Designing a minibinder against a Verrucomicrobiae nucleotidyl transferase domain

This site asks a binder to handle two kinds of chemistry at once. Exposed leucines, valines and a tryptophan offer a greasy surface, but close by lie aspartates, arginines and backbone groups that are costly to take away from water unless they get a new partner. The target is a polymerase nucleotidyl transferase domain-containing protein from Verrucomicrobiae, and the binder has 80 residues. All structures and binding outcomes here are computed predictions, and none comes from an experiment.

Target sequence: MKIGFDNLAMARVCRAHGVAKLESFGSVLRADFRPDSDVDLLATLRPEAESRTGLLEWVGLREELADLFGRPVDLLSRPLVERSRNPFRKAAILNHTETLYAEG

Starting binder: MRREEREEREEREEEIVERLELAIRRFVHGFRGPDGAPEAIEIIRAEVRRLAAVLSPRPLRRLRRIARRSIREIRRRARQ

Structure prediction before any mutation:
């Protein structure tokens, strides 16, 4: 079952961090999602934001998203997952996503 | 101008590494699932690569030590 979130607040956070697309995956998309489950998110940054985004900025984005959802967030980079050498992991994540935010 | 300026630069670089060490600790403490370990490790490695081009040798050696410890910790948590 999906959890609710404020679309305007989501858009503000994503724009401030240069996120082009934010997707959910994992347990939040399944029937076994629990009130205390982490939210699994997959982010694609705009190219110019990628070059500016170090580890400090990444942690900040994760924390802001966690505040938005009111629960812990696992935040993955879509390009890094796409480059994974583990085909089962790649398929498990990329083939079952739901778009939460997309610019434009 | 060379020695005094070099020492000031290295001091600023050490401060950058200290700030990054704190960020890495928060990043590792927020690590929640073993499934994310490869991506978490790559994020740390990418940051080290980015700074290796600009840091002086001593701050860079320190950053590499911090990264190695953090990667070991991520792997340890992923096995639990």
């Amino acid at each position: 079952m999906k959890i609710g979130f404020d679309n305007l607040a989501m858009a503000r956070v994503c724009r401030a961090h240069g996120v082009a697309k934010l997707e959910s995956f994992g347990s939040v998309l399944r029937a076994d999602f629990r009130p205390d489950s982490d939210v699994d998110l997959l982010a694609t940054l705009r190219p110019e934001a990628e070059s500016r985004t170090g580890l400090l900025e990444w942690v900040g984005l994760r924390e802001e998203l966690a505040d938005l959802f009111g629960r812990p967030v696992d935040l993955l980079s879509r390009p890094l997952v796409e480059r994974s050498r583990n085909p089962f992991r790649k398929a498990a994540i990329l083939n079952h996503t739901e778009t939460l935010y997309a610019e434009g | 101008m060379r020695r005094e300026e070099r020492e000031e630069r290295e001091e600023r670089e050490e401060e950058i590494v200290e700030r990054l060490e704190l960020a890495i600790r928060r990043f590792v403490h927020g690590f929640r699932g073993p499934d994310g370990a490869p991506e978490a490790i790559e994020i740390i490695r990418a940051e080290v690569r980015r700074l290796a081009a600009v840091l002086s040798p001593r701050p860079l050696r320190r950053l590499r030590r911090i990264a190695r410890r953090s990667i070991r910790e991520i792997r340890r948590r992923a096995r639990q």

In the starting model, the binder's first helix lies against the target's helical stretch from L55 to E63. A connecting loop passes target D38 and P72, and the second helix reaches target G54, L55, W58, L80, V81 and R89. Each mutant is made from the best design so far and compared with it.

1. E47F is predicted to bind more weakly. Binder E47, in the second helix, rests against target G54 and L55 and hydrogen bonds to the L55 backbone. With phenylalanine there, the calculation finds no reliable placement for the binder. A ring might seem a good match for a leucine, but it cannot replace that hydrogen bond, which may be the more valuable contact.

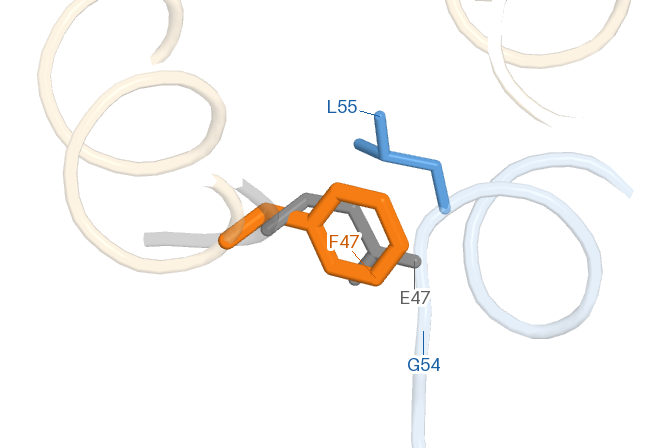
E47F beside target G54 and L55, with the old side chain in gray, the new one in orange and target residues in blue. Each close-up shows one of several predicted models, with close polar atoms joined by dashes; only those that persist from model to model count as bonds in the text.

2. F27K is disfavored by the calculation. Binder F27, in the first helix, lies on target L55, W58 and V59, and also makes a backbone hydrogen bond with target R62. The lysine mutant has no dependable bound model. The likely trouble is that a broad nonpolar ring gives way to a flexible, charged chain on a hydrophobic patch, with a positive arginine nearby.

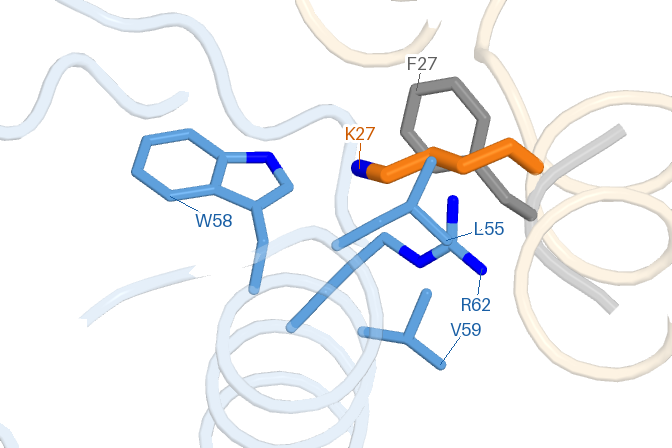
F27K laid onto the earlier design's pose, with target L55, W58, V59 and R62.

3. I44W is expected to be a weaker binder. The isoleucine, in the binder's second helix, only grazes target L55, and the tryptophan version cannot be placed with confidence. Such a light contact explains little. The indole may be too bulky for the space or may disturb the binder's own packing.

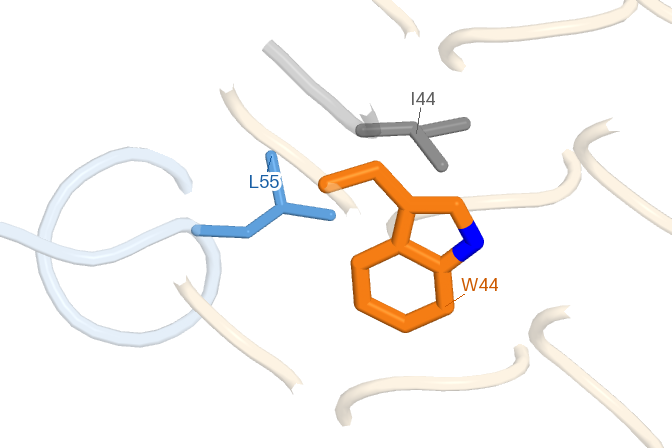
I44W near target L55.

4. Shortening a side chain with E42D is predicted to be harmful. Binder E42, in the second helix, packs against target L80, whereas the aspartate mutant's position on the target is uncertain. The charge is the same, so I would suspect reach or helix stability. Aspartate has one less methylene to lay against a leucine, and it is a poorer helix former.

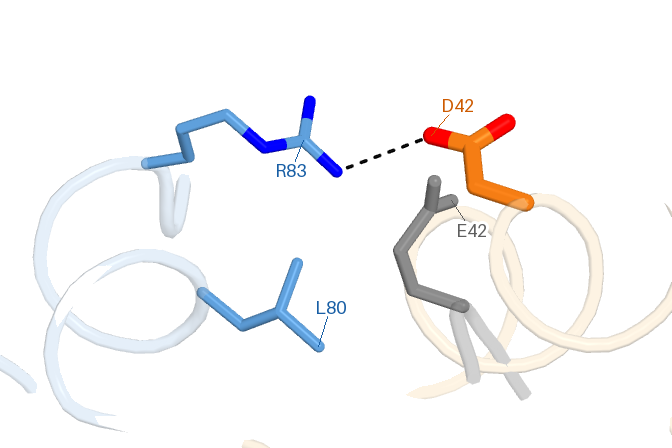
E42D with target L80 and R83.

5. D35E is predicted to be harmless, with no real gain either. At the start of the binder's second helix, both residues make a backbone hydrogen bond with target R89. Elsewhere, binder I43 trades its contact with target L55 for one with L80. A bond that involves the backbone can plausibly survive a change in side-chain length. D35 stays.

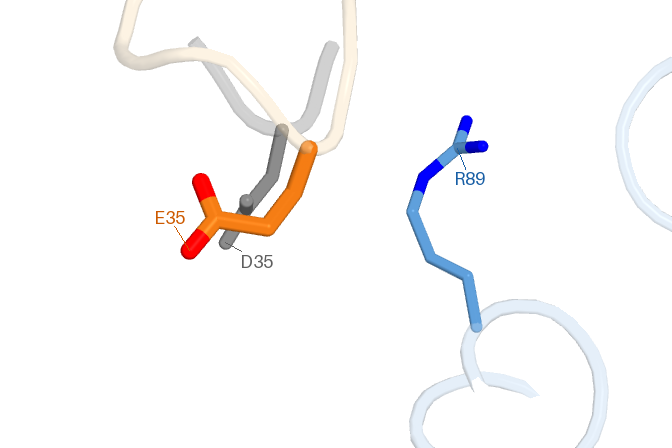
D35E next to target R89.

6. The calculation disfavors R50H. Binder R50, further along the second helix, only brushes target G54, yet the histidine mutant yields no trustworthy complex. The contacts do not account for this, and the result alone does not show that arginine is needed.

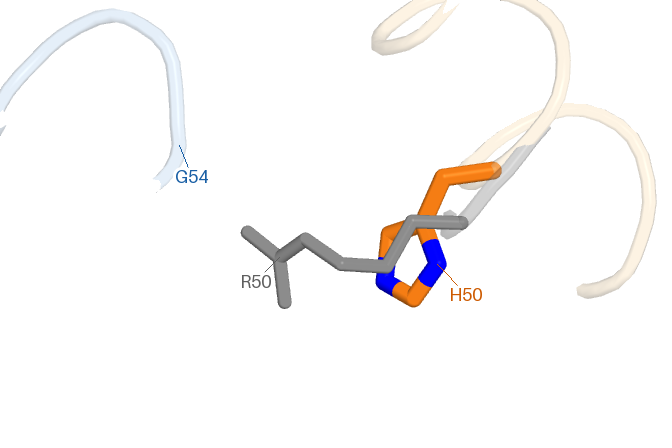
R50H near target G54.

7. E47L is predicted to bind more weakly. As with phenylalanine, no convincing bound arrangement takes the place of the one in which binder E47 meets target G54 and L55. Leucine is smaller and well suited to a helix, so ring bulk is unlikely to be the whole story at this position. Both replacements lack an acceptor for the L55 backbone, which suggests that this spot wants a polar group.

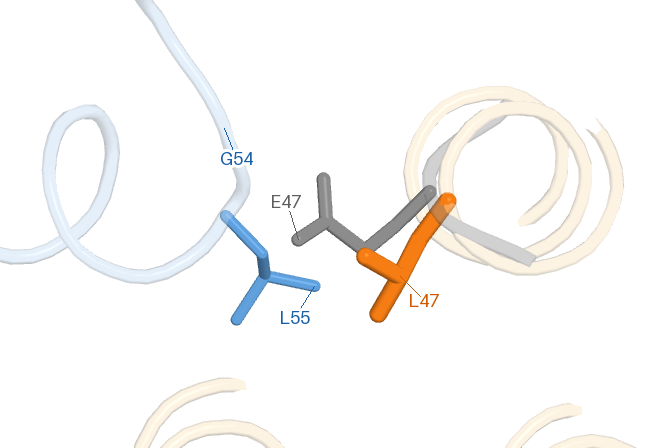
L20 remains unchanged in this view.

8. L20E is expected to be a much stronger binder. Position 20, in the binder's first helix, makes only glancing contact with target L55, whether it holds leucine or glutamate. Binder I43 moves from target L55 to L80, but the same shift brought no benefit with D35E, so the contacts leave the gain unexplained. Glutamate may suit a partly exposed position better, or help the binder's own charge balance. L20E is carried forward in the best design so far.

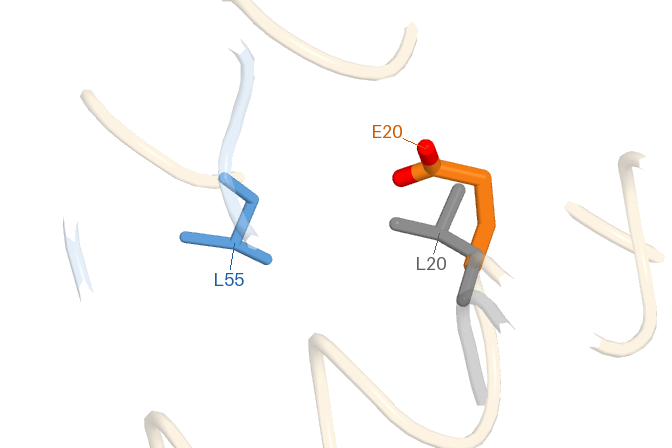
L20E near target L55.

9. Reversing a charge with E39K is predicted to be very harmful. Binder E39, in the second helix, packs against target L80 and V81 and forms a salt bridge with target R89. With lysine, the model no longer settles on a credible complex. The natural inference is that an attraction to R89 has become a repulsion.

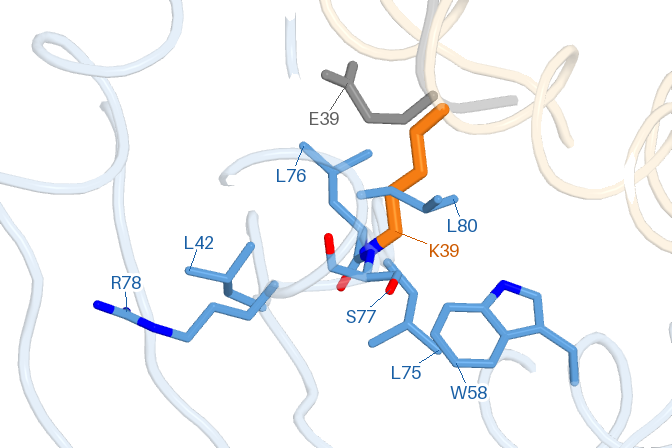
E39K laid onto the earlier design's pose, with target residues including W58, L75, L76, S77 and L80.

10. A23E is strongly disfavored by the calculation. Binder A23 points from the first helix toward target L55 and L56 and packs against both. The glutamate mutant has no well-defined binding mode. Alanine's methyl group lets a helix sit close to these leucines, while a longer, charged side chain probably crowds them and finds no partner for its carboxylate.

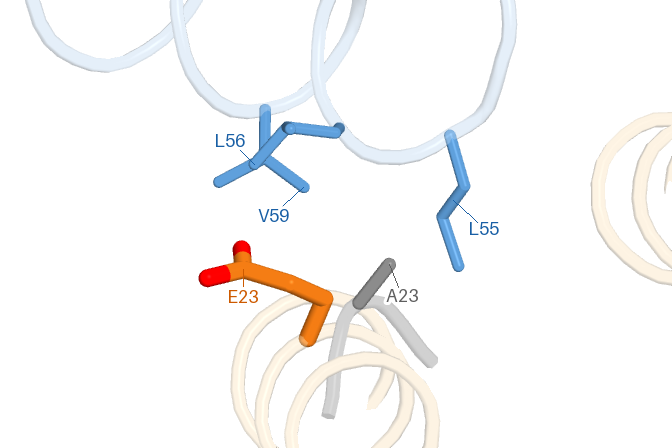
A23E with target L55, L56 and V59.

11. A23D is also predicted to bind far more weakly. The alanine's fit against target L55 and L56 again gives way to an uncertain placement. Since the shorter acid offers no rescue, burying a charge against the leucines looks like the shared problem. Both acids are larger than alanine, though, so size and charge cannot be fully separated.

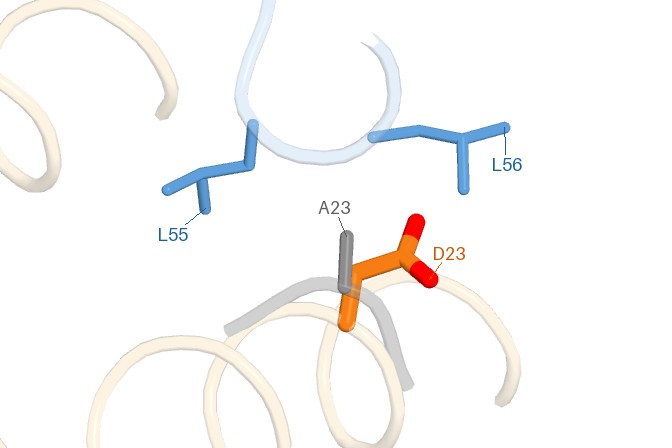
A23D with target L55 and L56.

12. E39Q is expected to be a weaker binder. The binder's glutamine hydrogen bonds to the backbone of target L75 and S77 and packs against L76, S77 and L80. Gone are the glutamate's contact with V81 and its salt bridge with R89. The new contacts apparently do not pay for the lost ion pair. Together with E39K, this suggests that the negative charge matters: removing it costs something in the prediction, and reversing it costs more.

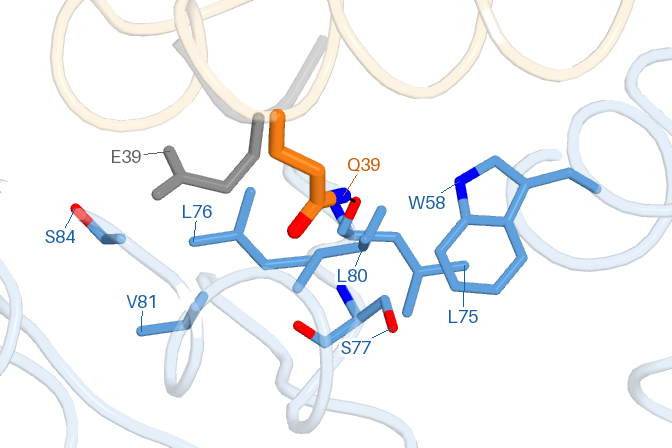
E39Q among target residues including L75, L76, S77, L80 and V81.

13. R26Y is predicted to be harmful. In the best design so far, binder R26 in the first helix packs on target V59, makes a backbone hydrogen bond with R62 and forms a salt bridge with E63. Tyrosine preserves the packing and the backbone bond but loses the salt bridge. That makes the pairing with target E63 the most likely reason arginine is preferred.

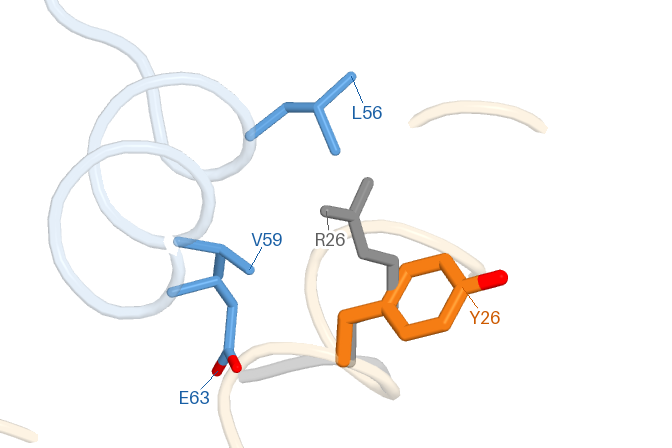
R26Y with target L56, V59 and E63.

14. G36N is strongly favored by the calculation. Binder G36, early in the second helix, makes only faint contact with target L76 and R89. Asparagine packs on L76 and hydrogen bonds to R89 and to the target's strand residues D40 and D74. An amide can both donate and accept, which would suit a cluster of acids beside an arginine. Binder R32 also gains a backbone hydrogen bond with target D74, binder E39 exchanges target V81 for I93, and binder I43 loses touch with target L80. G36N joins L20E in the best design so far.

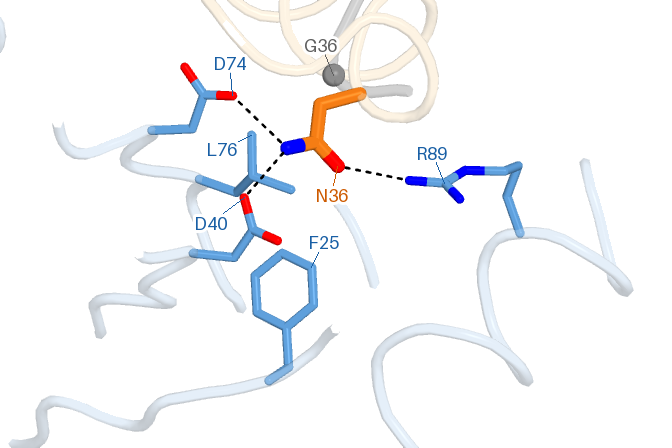
G36N with target F25, D40, D74, L76 and R89.

15. R50S is predicted to bind about as tightly as the best design so far. Binder R50 skims target G54 and L55, while serine makes no lasting contact with the target. Binder I43 regains target L80. The arginine seems to contribute little to the interface in this design, but the substitution offers no advantage and is not kept.

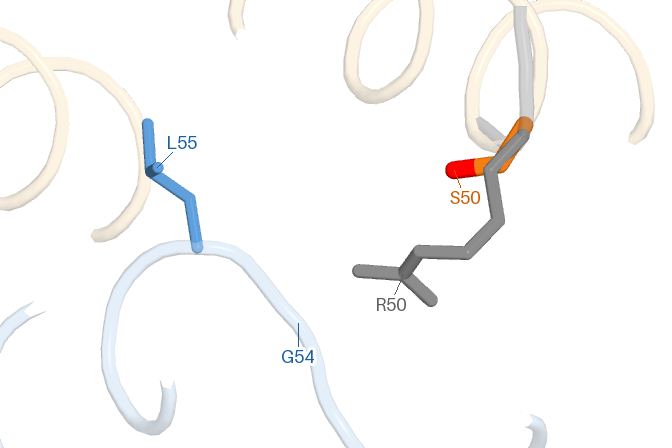
R50S near target G54 and L55.

16. N36M is expected to be a much weaker binder. Methionine packs against target F25 and L76, but gives up the asparagine's hydrogen bonds to D40, D74 and R89. The backbone bond from binder R32 to target D74 disappears too. Since asparagine is preferred to both glycine and methionine, its benefit probably comes from satisfying these polar groups, and merely filling the space does not supply it.

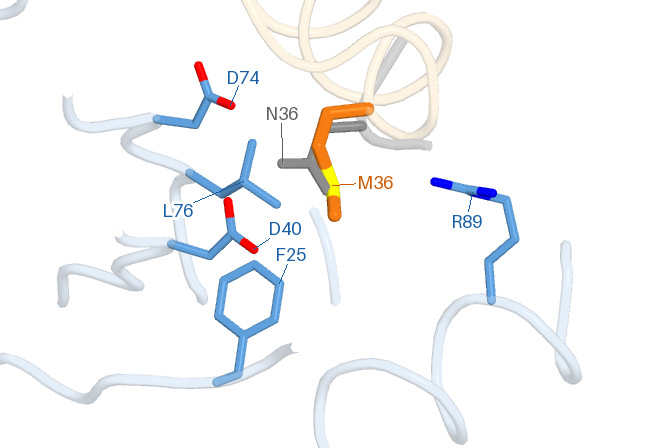
N36M with target F25, D40, D74, L76 and R89.

17. R50P is predicted to be harmless overall. Proline loses the arginine's light touch on target G54 and L55 and makes no stable contact of its own. Binder L22 picks up target L56 and binder I43 picks up L80, while binder R26 loses its salt bridge with E63 and binder E47 its packing on G54. These changes may offset one another, though such tolerance of proline in a helix deserves caution. Why histidine was disfavored here remains unclear, and it was tried in an earlier background. R50 stays.

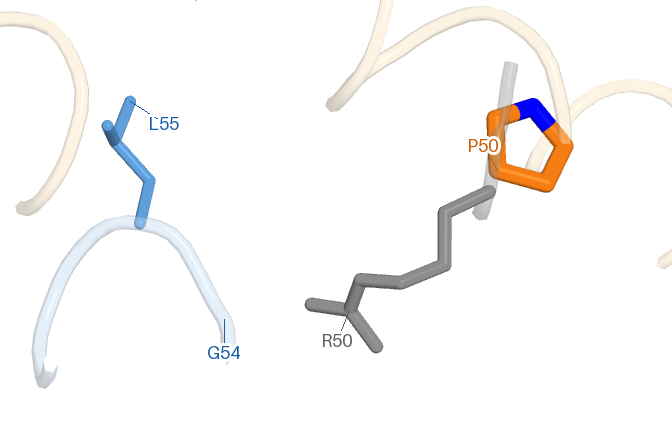
R50P near target G54 and L55.

The best design overall carries L20E and G36N. It is predicted to bind far more tightly than the starting design, and its interface is modelled with confidence.

Final binder: MRREEREEREEREEEIVEREELAIRRFVHGFRGPDNAPEAIEIIRAEVRRLAAVLSPRPLRRLRRIARRSIREIRRRARQ

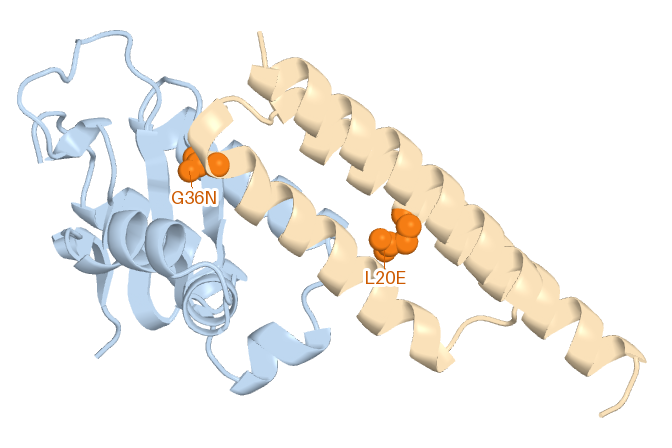
The final complex, with the target in pale blue, the binder in pale orange and the side chains that differ from the start as orange spheres.

On the hydrophobic patch formed by target L55, L56, W58 and V59, the predictions favor a binder with a small nonpolar residue at 23 and an aromatic ring at 27. Binder R19 and I24 also pack there, although neither was varied. Around that patch, they favor arginine at 26 for target E63, glutamate at 47 for the L55 backbone, and glutamate over leucine at the peripheral position 20.

On the polar side, the predictions favor asparagine at binder position 36 to link target D40, D74 and R89, glutamate at 39 to pair with R89, and glutamate over aspartate at 42 against target L80. Binder R32 and G33 add contacts from the loop to target D74. Position 35 accepts either acid, and position 50 accepts serine or proline.

The calculations argue against acids at 23, lysine at 27, loss or reversal of the charge at 39, tyrosine at 26, tryptophan at 44 and histidine at 50. They also disfavor nonpolar replacements at 36 and 47, where the target appears to want a hydrogen-bonding partner even though a leucine lies right alongside.